# Fitting a minibinder to a flagellar protein

The binder covers a largely helical surface of the target, where leucine, methionine and aromatic side chains lie among serines and a few charged residues. The target is a flagellar hook-associated protein 2 C-terminal domain-containing protein from Caulobacterales, and the binder is a 68-residue minibinder that meets it mainly through its first and third helices.

Target sequence: MVSSVTNGYATNPYLAASAASTAAAAGNATDSAGSAGAAAKTSNPGDTVTLSPEAKAALAAQTDNRTTDAMVADARSALNKLLADAKAPSALKDGKATIDVSGLDRRTLFAIASNKGGKFSIEEQVVASLRIKANRDTSMSAAASAMRVTGDYAGLYKAALTNLDAAGPEEKAAGQWAKDKAALTEGLKQATAKPGVQPTGIDGDPVAAYLKDVGGVVANPRTRDIGKVASDVRTVLDKQYASATGEGMATDENSGTIDFSKFDGRSLAAVALNNGDQFSEHEIAQAAEEVRTRNRDSVSSTYAGAKGSDSSAFGKSLITQYAAMSDEERQAAGWTPALYDKMVEMQNLSDKLASLFNPDGGVNTGGTSLMDYI

Starting binder sequence: SIREFVRQIHDFMGPDNDEFFNRGYDDADEYGEDEADKDKVLIDFFYDNADYIYSQFAKALYQYDMNR

The two are predicted to dock like this:
Amino acid sequence: MVSSVTNGYATNPYLAASAASTAAAAGNATDSAGSAGAAAKTSNPGDTVTLSPEAKAALAAQTDNRTTDAMVADARSALNKLLADAKAPSALKDGKATIDVSGLDRRTLFAIASNKGGKFSIEEQVVASLRIKANRDTSMSAAASAMRVTGDYAGLYKAALTNLDAAGPEEKAAGQWAKDKAALTEGLKQATAKPGVQPTGIDGDPVAAYLKDVGGVVANPRTRDIGKVASDVRTVLDKQYASATGEGMATDENSGTIDFSKFDGRSLAAVALNNGDQFSEHEIAQAAEEVRTRNRDSVSSTYAGAKGSDSSAFGKSLITQYAAMSDEERQAAGWTPALYDKMVEMQNLSDKLASLFNPDGGVNTGGTSLMDYI
Amino acid sequence: SIREFVRQIHDFMGPDNDEFFNRGYDDADEYGEDEADKDKVLIDFFYDNADYIYSQFAKALYQYDMNR
């Protein structure tokens, strides 16, 4: 029965190969300008110097002729400078980024996140993976807003495919890219055939994972003040009670009418922590149980995914998940700095073991040989 | 040393695994002729049990999470 639960916090798309399952938003933003911005600019002949910033970025991305090795060397140099400027010995401290990688293009971020050339620490890989996810989420936000109003899932799949197709050559060559392409293509097919119906039955569906992360009921739950998130959750719960019972507040008689599974993790944390002292004991208990269930599911799914292939990736996935959580989500889950330290310890032990068993296994160590202790 | 690394693994996995580690140490003592040989025997024991060790890492982290 240990670890049989599924990941209730699908806010971290890194479980299989985080860089490959996230949209590389820096590079994607560069390439996606070519699909939208370039079309707009072709209607104004003679304006060669009026290209939009997105069109300029797309053109620059199309002209990146560097070899993979040269690009990896440039990535390592950029990270060394960022770390030096921040006076930071590591890209993560207590699960929080110490450097700002928002200026790195998608091809560079993917190389870091996938540890191309074995040049990048686990902390650097995690920070790059989270930036790729953040950039992809930004690229989908308009389609997500439209879907919440109209039920148009096809727009979400189109936005995700546009983002995926903007990937650099190394990302497109990865096996995860092909899996994501197939899943999104099937999702678009279903969404087009049945308007208003969310596609189902698609293994590894990146849009389904995105929707679990952002939820469907609270606007911008990741970026707003927690008090405003909690107030919006209160409003949603009151509407659900009113719809189910004609009453606007939880009672023992109507407490079973609320479905907390539709909320994003930060909204659940607001309830579980009783932010603003406005939630009933029953609401708090149900939200806390949903948080615990999602956390158990996440660990079990991460372990199951790693068991048959690369067990040393298990710790990397958990560190990424910890780093992706807000402070409120960590608090509600009981995920402490001490737990983070245990994740790092496990990762280091896993890397040492993998290196010992596989002398060619530089992929798991980030370029540091564990054979030195022998 | 490899023995120091093995102790770090043992400490992380916890005392429920004392008998597992004793088997590895006993194999090293029985079949190793010198310290380098004993290290090789111990490495081979862990290679043969790698899936178990990784599953116990996950279990140890899960139990730590549950007990706080």

All structures here are computed, and every reported effect rests on a prediction of the interface, not on a measurement. Replacements are always in the binder, and residues with three-digit numbers belong to the target.

## 1. Mutant S1→I

Q: Binder S1 sits in a loop at the start of the chain and has no steady contact with the target. What happens to affinity when S1→I is introduced?

A: Predicted affinity falls. Isoleucine finds no lasting contact either, so the contacts do not explain the loss. The starting design remains the best design so far.

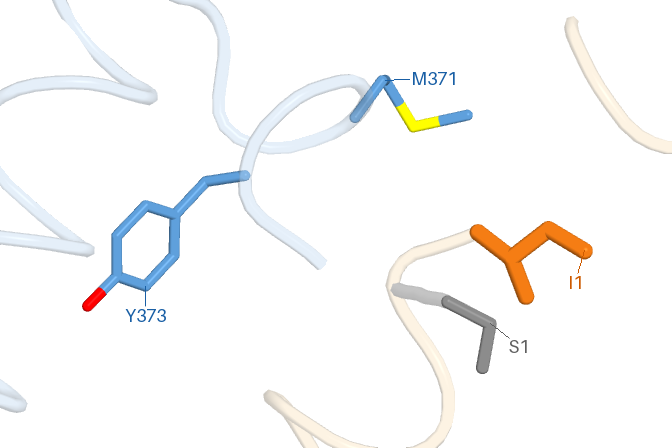
S1→I is shown with target M371 and Y373, with the old side chain in gray, the new one in orange and the target's residues in blue. Dashes in these pictures mark polar contacts in a single prediction; some don't hold up in repeat predictions, and the text doesn't count them.

## 2. Mutant Y64→N

Q: Y64, in the binder's third helix, rests against target A338, L339 and K342. What is the binding consequence of Y64→N?

A: Predicted binding is greatly reduced, and the mutant cannot be placed on the target with confidence. Asparagine is short and polar, so it probably cannot cover the nonpolar surface that the ring covers. Y64 stays.

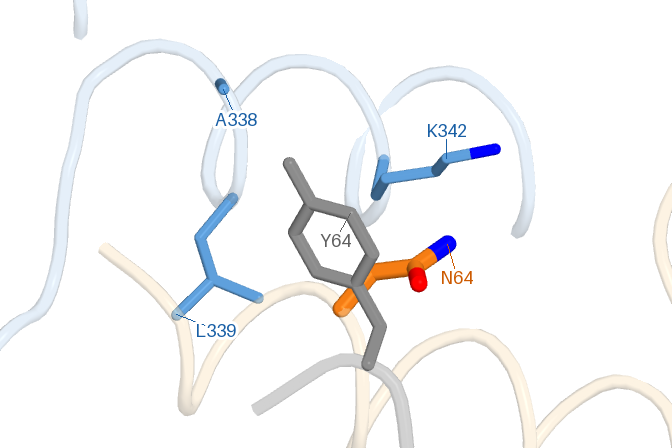
Y64→N is laid onto the earlier design's pose, beside target A338, L339 and K342.

## 3. Mutant Y54→L

Q: Y54, in the third helix, touches target S311, S350 and L353 and hydrogen bonds to the backbone of A354. Is Y54→L affinity-enhancing, affinity-reducing or neutral?

A: It is predicted to be affinity-reducing. Leucine meets target Y303 in place of the former partners, and binder I43 loses its contact with target L356. The likely reason is that leucine has neither the reach of tyrosine nor its hydrogen-bonding hydroxyl. Y54 is kept.

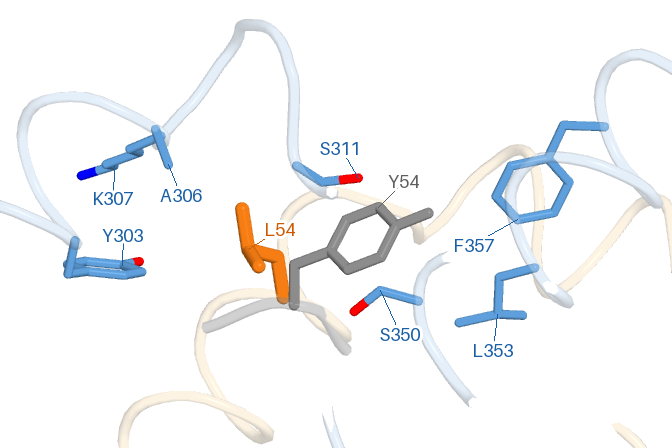
Y54→L is shown with target residues including Y303, S311, S350 and L353.

## 4. Mutant I9→K/F46→H

Q: I9, in the first helix, only grazes target L349 and L353, while F46, in the third, lies against target F357. Would I9→K/F46→H compromise the binder's hold?

A: Yes, severely, according to the prediction, which yields no reliable bound arrangement. A charge near leucines and a more polar ring beside phenylalanine could each be costly, but their effects cannot be separated. Neither is carried forward.

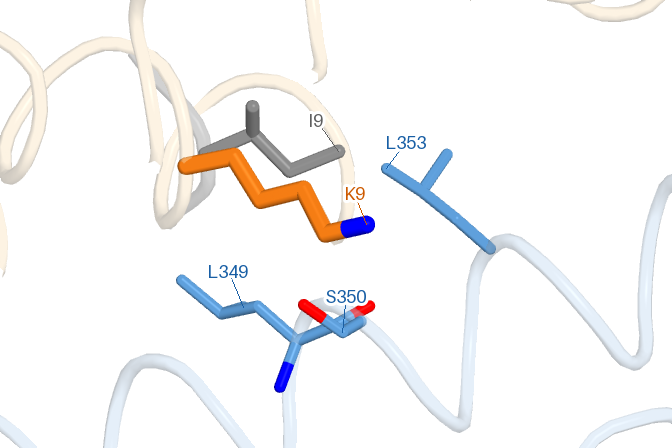
I9→K is laid onto the earlier design's pose, near target L349, S350 and L353.

## 5. Mutant D51→F/L61→K

Q: In the third helix, D51 makes no steady target contact, whereas L61 nestles among target L318, K342, M343 and M346. Is D51→F/L61→K a help, a hindrance or neither?

A: It is a large hindrance to predicted binding, and the binder's placement becomes uncertain. Lysine would bring a positive charge into a mostly nonpolar site beside target K342. That is a plausible cause, though D51→F may contribute. Both are set aside.

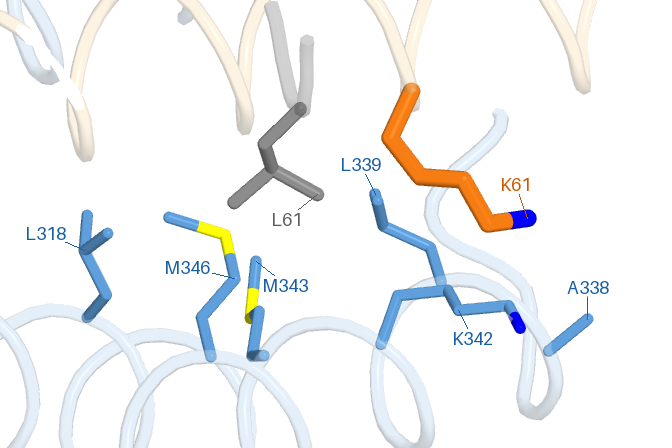
L61→K is shown among target residues including L318, K342, M343 and M346.

## 6. Mutant F46→W/Y47→T

Q: F46 and Y47, neighbours in the third helix, both lean on target F357. What happens to affinity with F46→W/Y47→T?

A: Computed affinity falls sharply, with no dependable structure from which to read new contacts. Tryptophan may be too bulky, while threonine offers little surface and suits a helix poorly. Either could be responsible, and neither is kept.

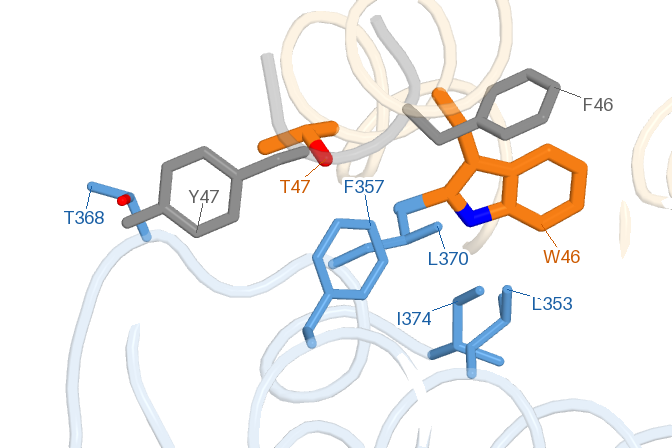
F46→W/Y47→T is shown with target residues including L353, F357, L370 and I374.

## 7. Mutant F46→L/Y47→M

Q: The same rings that lean on target F357 now give way to nonaromatic side chains. How does F46→L/Y47→M affect binding?

A: Predicted binding is essentially unaltered. L46 contacts target L353 and L356, and M47 contacts target L356 and F357. Elsewhere, binder F5 gains target L370 and binder I53 gains target L353, while binder I2 loses target L356. The patch seems to trade one kind of nonpolar packing for another. The starting design is retained.

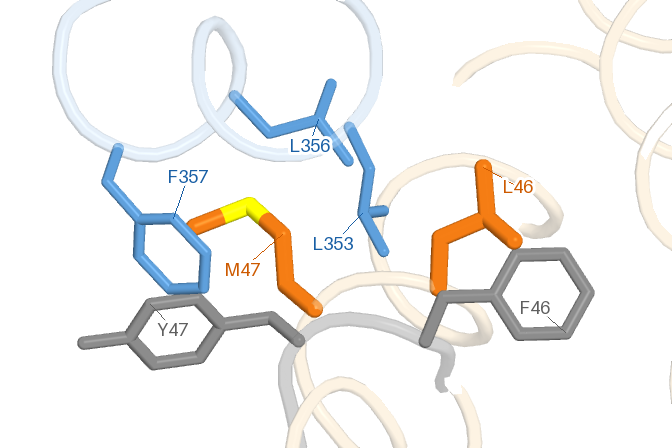
F46→L/Y47→M is shown with target L353, L356 and F357.

## 8. Mutant F5→Y

Q: F5, in the first helix, sits against target L349, K352, L353 and L356. How should the effect of F5→Y on affinity be classified?

A: The prediction classes it as affinity-reducing and leaves the bound position unclear. Tyrosine adds only a hydroxyl, which suggests that this leucine-rich site lacks either room or a hydrogen-bond partner for it. F5 stays.

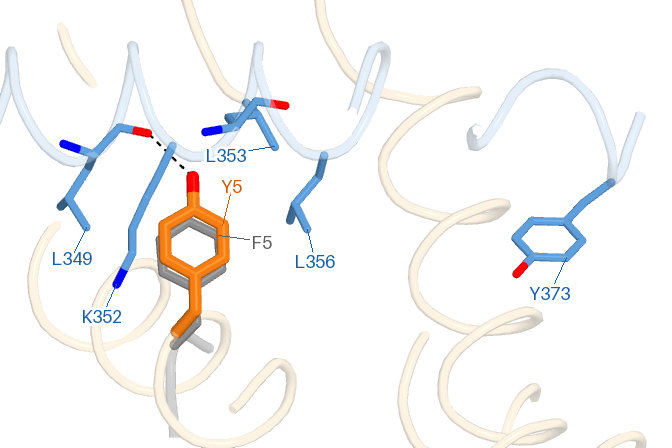
F5→Y is shown with target L349, K352, L353, L356 and Y373.

## 9. Mutant I43→Y

Q: I43, in the third helix, touches target L356. Is I43→Y likely to loosen the binder's hold?

A: Yes, the hold is predicted to weaken, and no trustworthy complex emerges. A long ring with a polar tip may fit poorly where the compact isoleucine meets a leucine. I43 is kept.

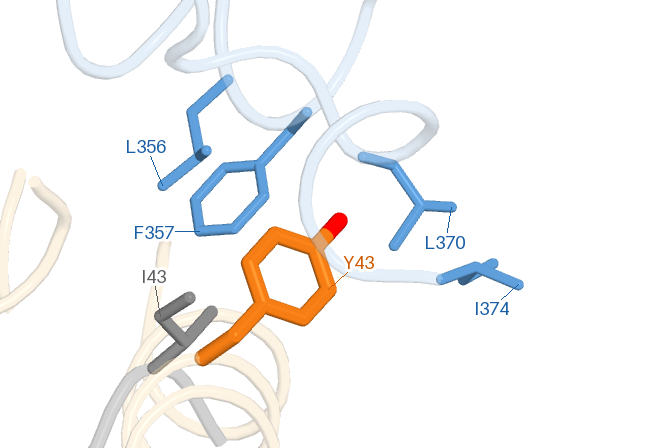
I43→Y is shown with target L356, F357, L370 and I374.

## 10. Mutant F12→W/Y54→F

Q: F12, in the first helix, covers target E345, M346 and L349. Y54 touches target S311, S350 and L353 and hydrogen bonds to the A354 backbone. What is the verdict on F12→W/Y54→F?

A: It is a major hindrance to modelled binding, and the new contacts cannot be assigned. Phenylalanine lacks the hydroxyl for that hydrogen bond, as does the leucine of mutant 3, but crowding by tryptophan could equally be at fault. Both are dropped.

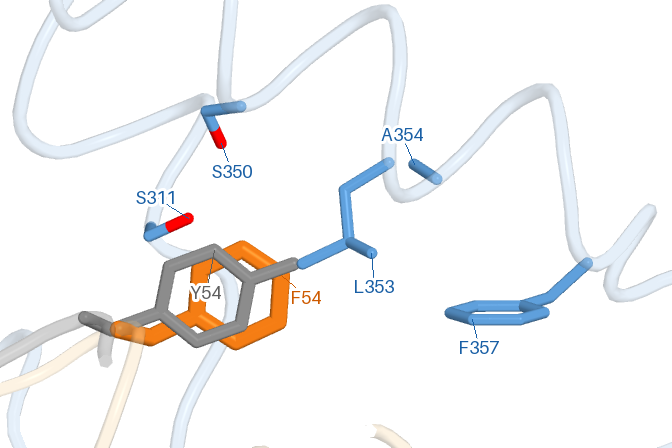
Y54→F is shown with target S311, S350, L353, A354 and F357.

## 11. Mutant F12→M/Y64→P

Q: Binder F12 lies on target E345, M346 and L349, and binder Y64 on target A338, L339 and K342. What happens to affinity with F12→M/Y64→P?

A: Predicted affinity falls steeply, and the binder has no well-defined position. Proline lacks the backbone hydrogen that a helix uses for bonding, so it may distort the third helix as well as remove a ring. The share due to methionine is unknown. Neither is kept.

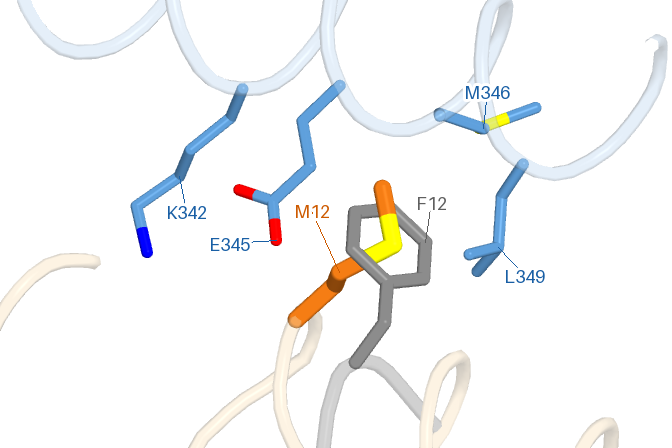
F12→M is shown with target K342, E345, M346 and L349.

## 12. Mutant F5→G/Y62→F

Q: F5 contacts target L349, K352, L353 and L356, while Y62, in the third helix, contacts target R296 and V299. What does F5→G/Y62→F mean for binding?

A: Computed binding is much reduced, and how the chains would meet is uncertain. Glycine removes the whole side chain and tends to loosen a helix, a likely source of harm, though losing the Y62 hydroxyl may matter too. The starting design is still the best design so far.

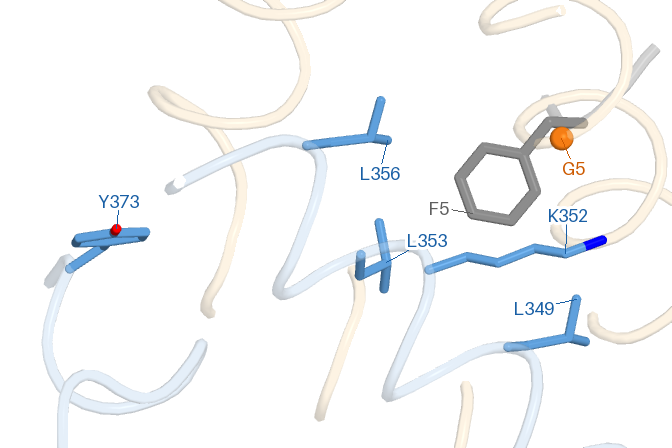
F5→G is shown with target L349, K352, L353, L356 and Y373.

## 13. Mutant Y47→I

Q: Binder Y47 rests on target F357. Does Y47→I count as affinity-enhancing, affinity-reducing or neutral?

A: It is affinity-reducing in the prediction. Isoleucine still touches target F357, and binder Y54 now does too, so the contacts alone do not explain the result. A side chain that branches next to the backbone, like the threonine of mutant 6, may suit this helical position poorly. Y47 stays.

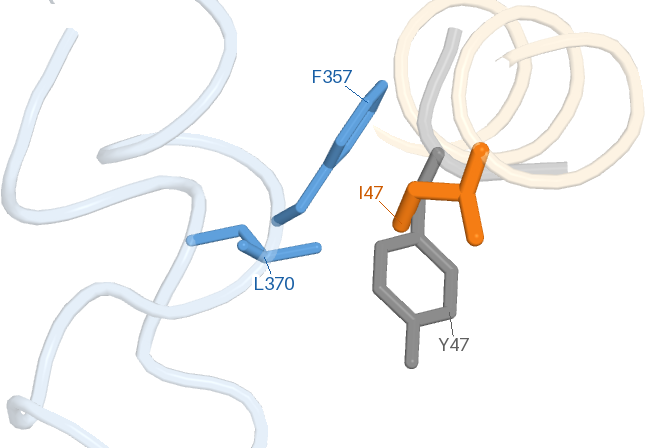
Y47→I is shown with target F357 and L370.

## 14. Mutant F46→L/F57→L

Q: In the third helix, F46 meets target F357, and F57 meets target M346 and L349. Would F46→L/F57→L compromise the binder's hold?

A: That is unlikely, as the hold is predicted to tighten greatly. L46 keeps target F357 and adds L353, while L57 keeps target M346 and L349. Leucine is nonpolar, smaller than phenylalanine and favorable in helices, so it may let this helix settle more snugly.

Neither replacement is tested alone. F46→L also appears in the neutral mutant 7, but with a different partner, so the credit belongs to the pair. Both are carried forward in the new best design so far.

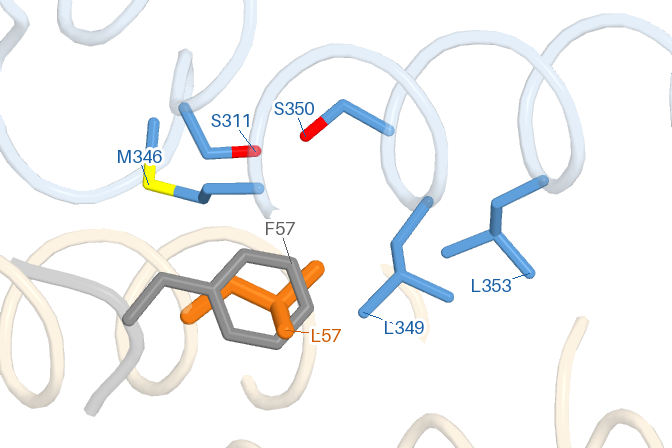
F57→L is shown with target S311, M346, L349, S350 and L353.

## 15. Mutant L61→K

Q: In the best design so far, binder L61 is surrounded by target F314, L318, K342, M343 and M346. Does L61→K help, hinder or do neither?

A: It strongly hinders predicted binding, leaving no convincing placement on the target. Unlike mutant 5, this one isolates the lysine, which supports the idea that burying a charge in this nonpolar pocket is costly. L61 is kept.

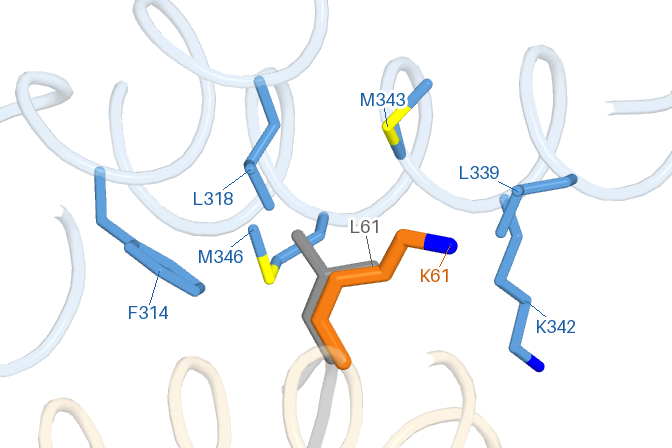
L61→K is shown with target F314, L318, L339, K342, M343 and M346.

## 16. Mutant S55→D

Q: In the best design so far, S55 in the third helix touches target G308, and their backbones share a hydrogen bond. What happens to affinity when S55→D is introduced?

A: Predicted affinity rises. D55 hydrogen bonds to target S311 instead. Binder F12 also gains contact with target K342, binder Y54 reaches target S312, and binder D65 hydrogen bonds to target Y322. Aspartate is a good hydrogen-bond acceptor and probably suits this serine-rich target loop, though the other new contacts may contribute. The replacement is carried forward.

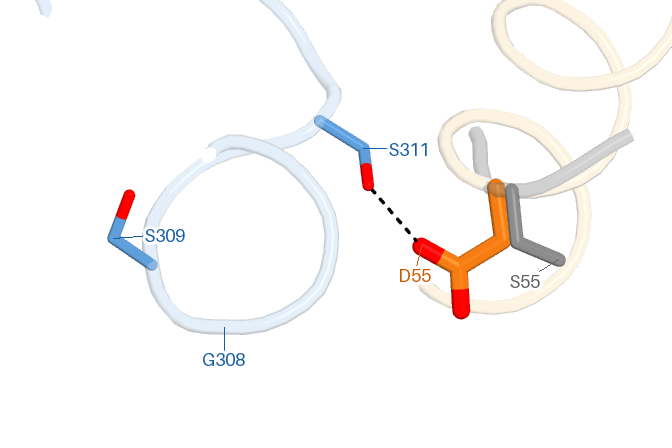
S55→D is shown with target G308, S309 and S311.

## The best design overall

Mutant 16 ranks highest. It carries F46→L/S55→D/F57→L relative to the start, its predicted binding is far better, and its interface is modelled with confidence.

Final binder sequence: SIREFVRQIHDFMGPDNDEFFNRGYDDADEYGEDEADKDKVLIDFLYDNADYIYDQLAKALYQYDMNR

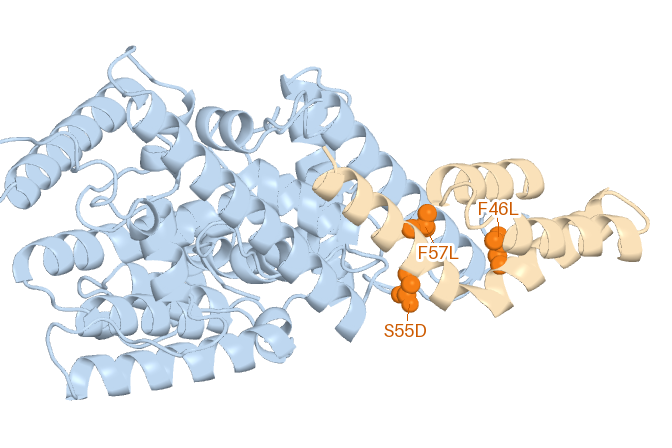
The whole final complex is shown with the target in pale blue, the binder in pale orange and the side chains from F46→L/S55→D/F57→L as orange spheres.

## What this target wants from a binder

The predictions favor a nonpolar face built from the first and third helices. Binder F5, F12 and L57 cover the target helix around L349, while I43, L46 and Y47 cover the patch at target L353, L356 and F357. Binder L61 fills the pocket by target L318 and M343, and the ring of Y64 lies on target L339 and K342. Larger is not always better, since leucines at 46 and 57 together are favored over phenylalanines.

Polar groups are favored where they have partners: tyrosine at 54 for the backbone of target A354, and aspartate at 55 for target S311. Binder Y62, D65 and R68 add hydrogen bonds in the final model, though their individual worth is untested.

The predictions argue against lysine at 61, asparagine at 64, tyrosine at 5 or 43, leucine at 54, and isoleucine at 47 or, for no evident reason, at 1. More tentatively, because these appear only in paired replacements, they discourage glycine or proline in the contact helices, tryptophan at 12 or 46, and charged or polar side chains at 9 and 46.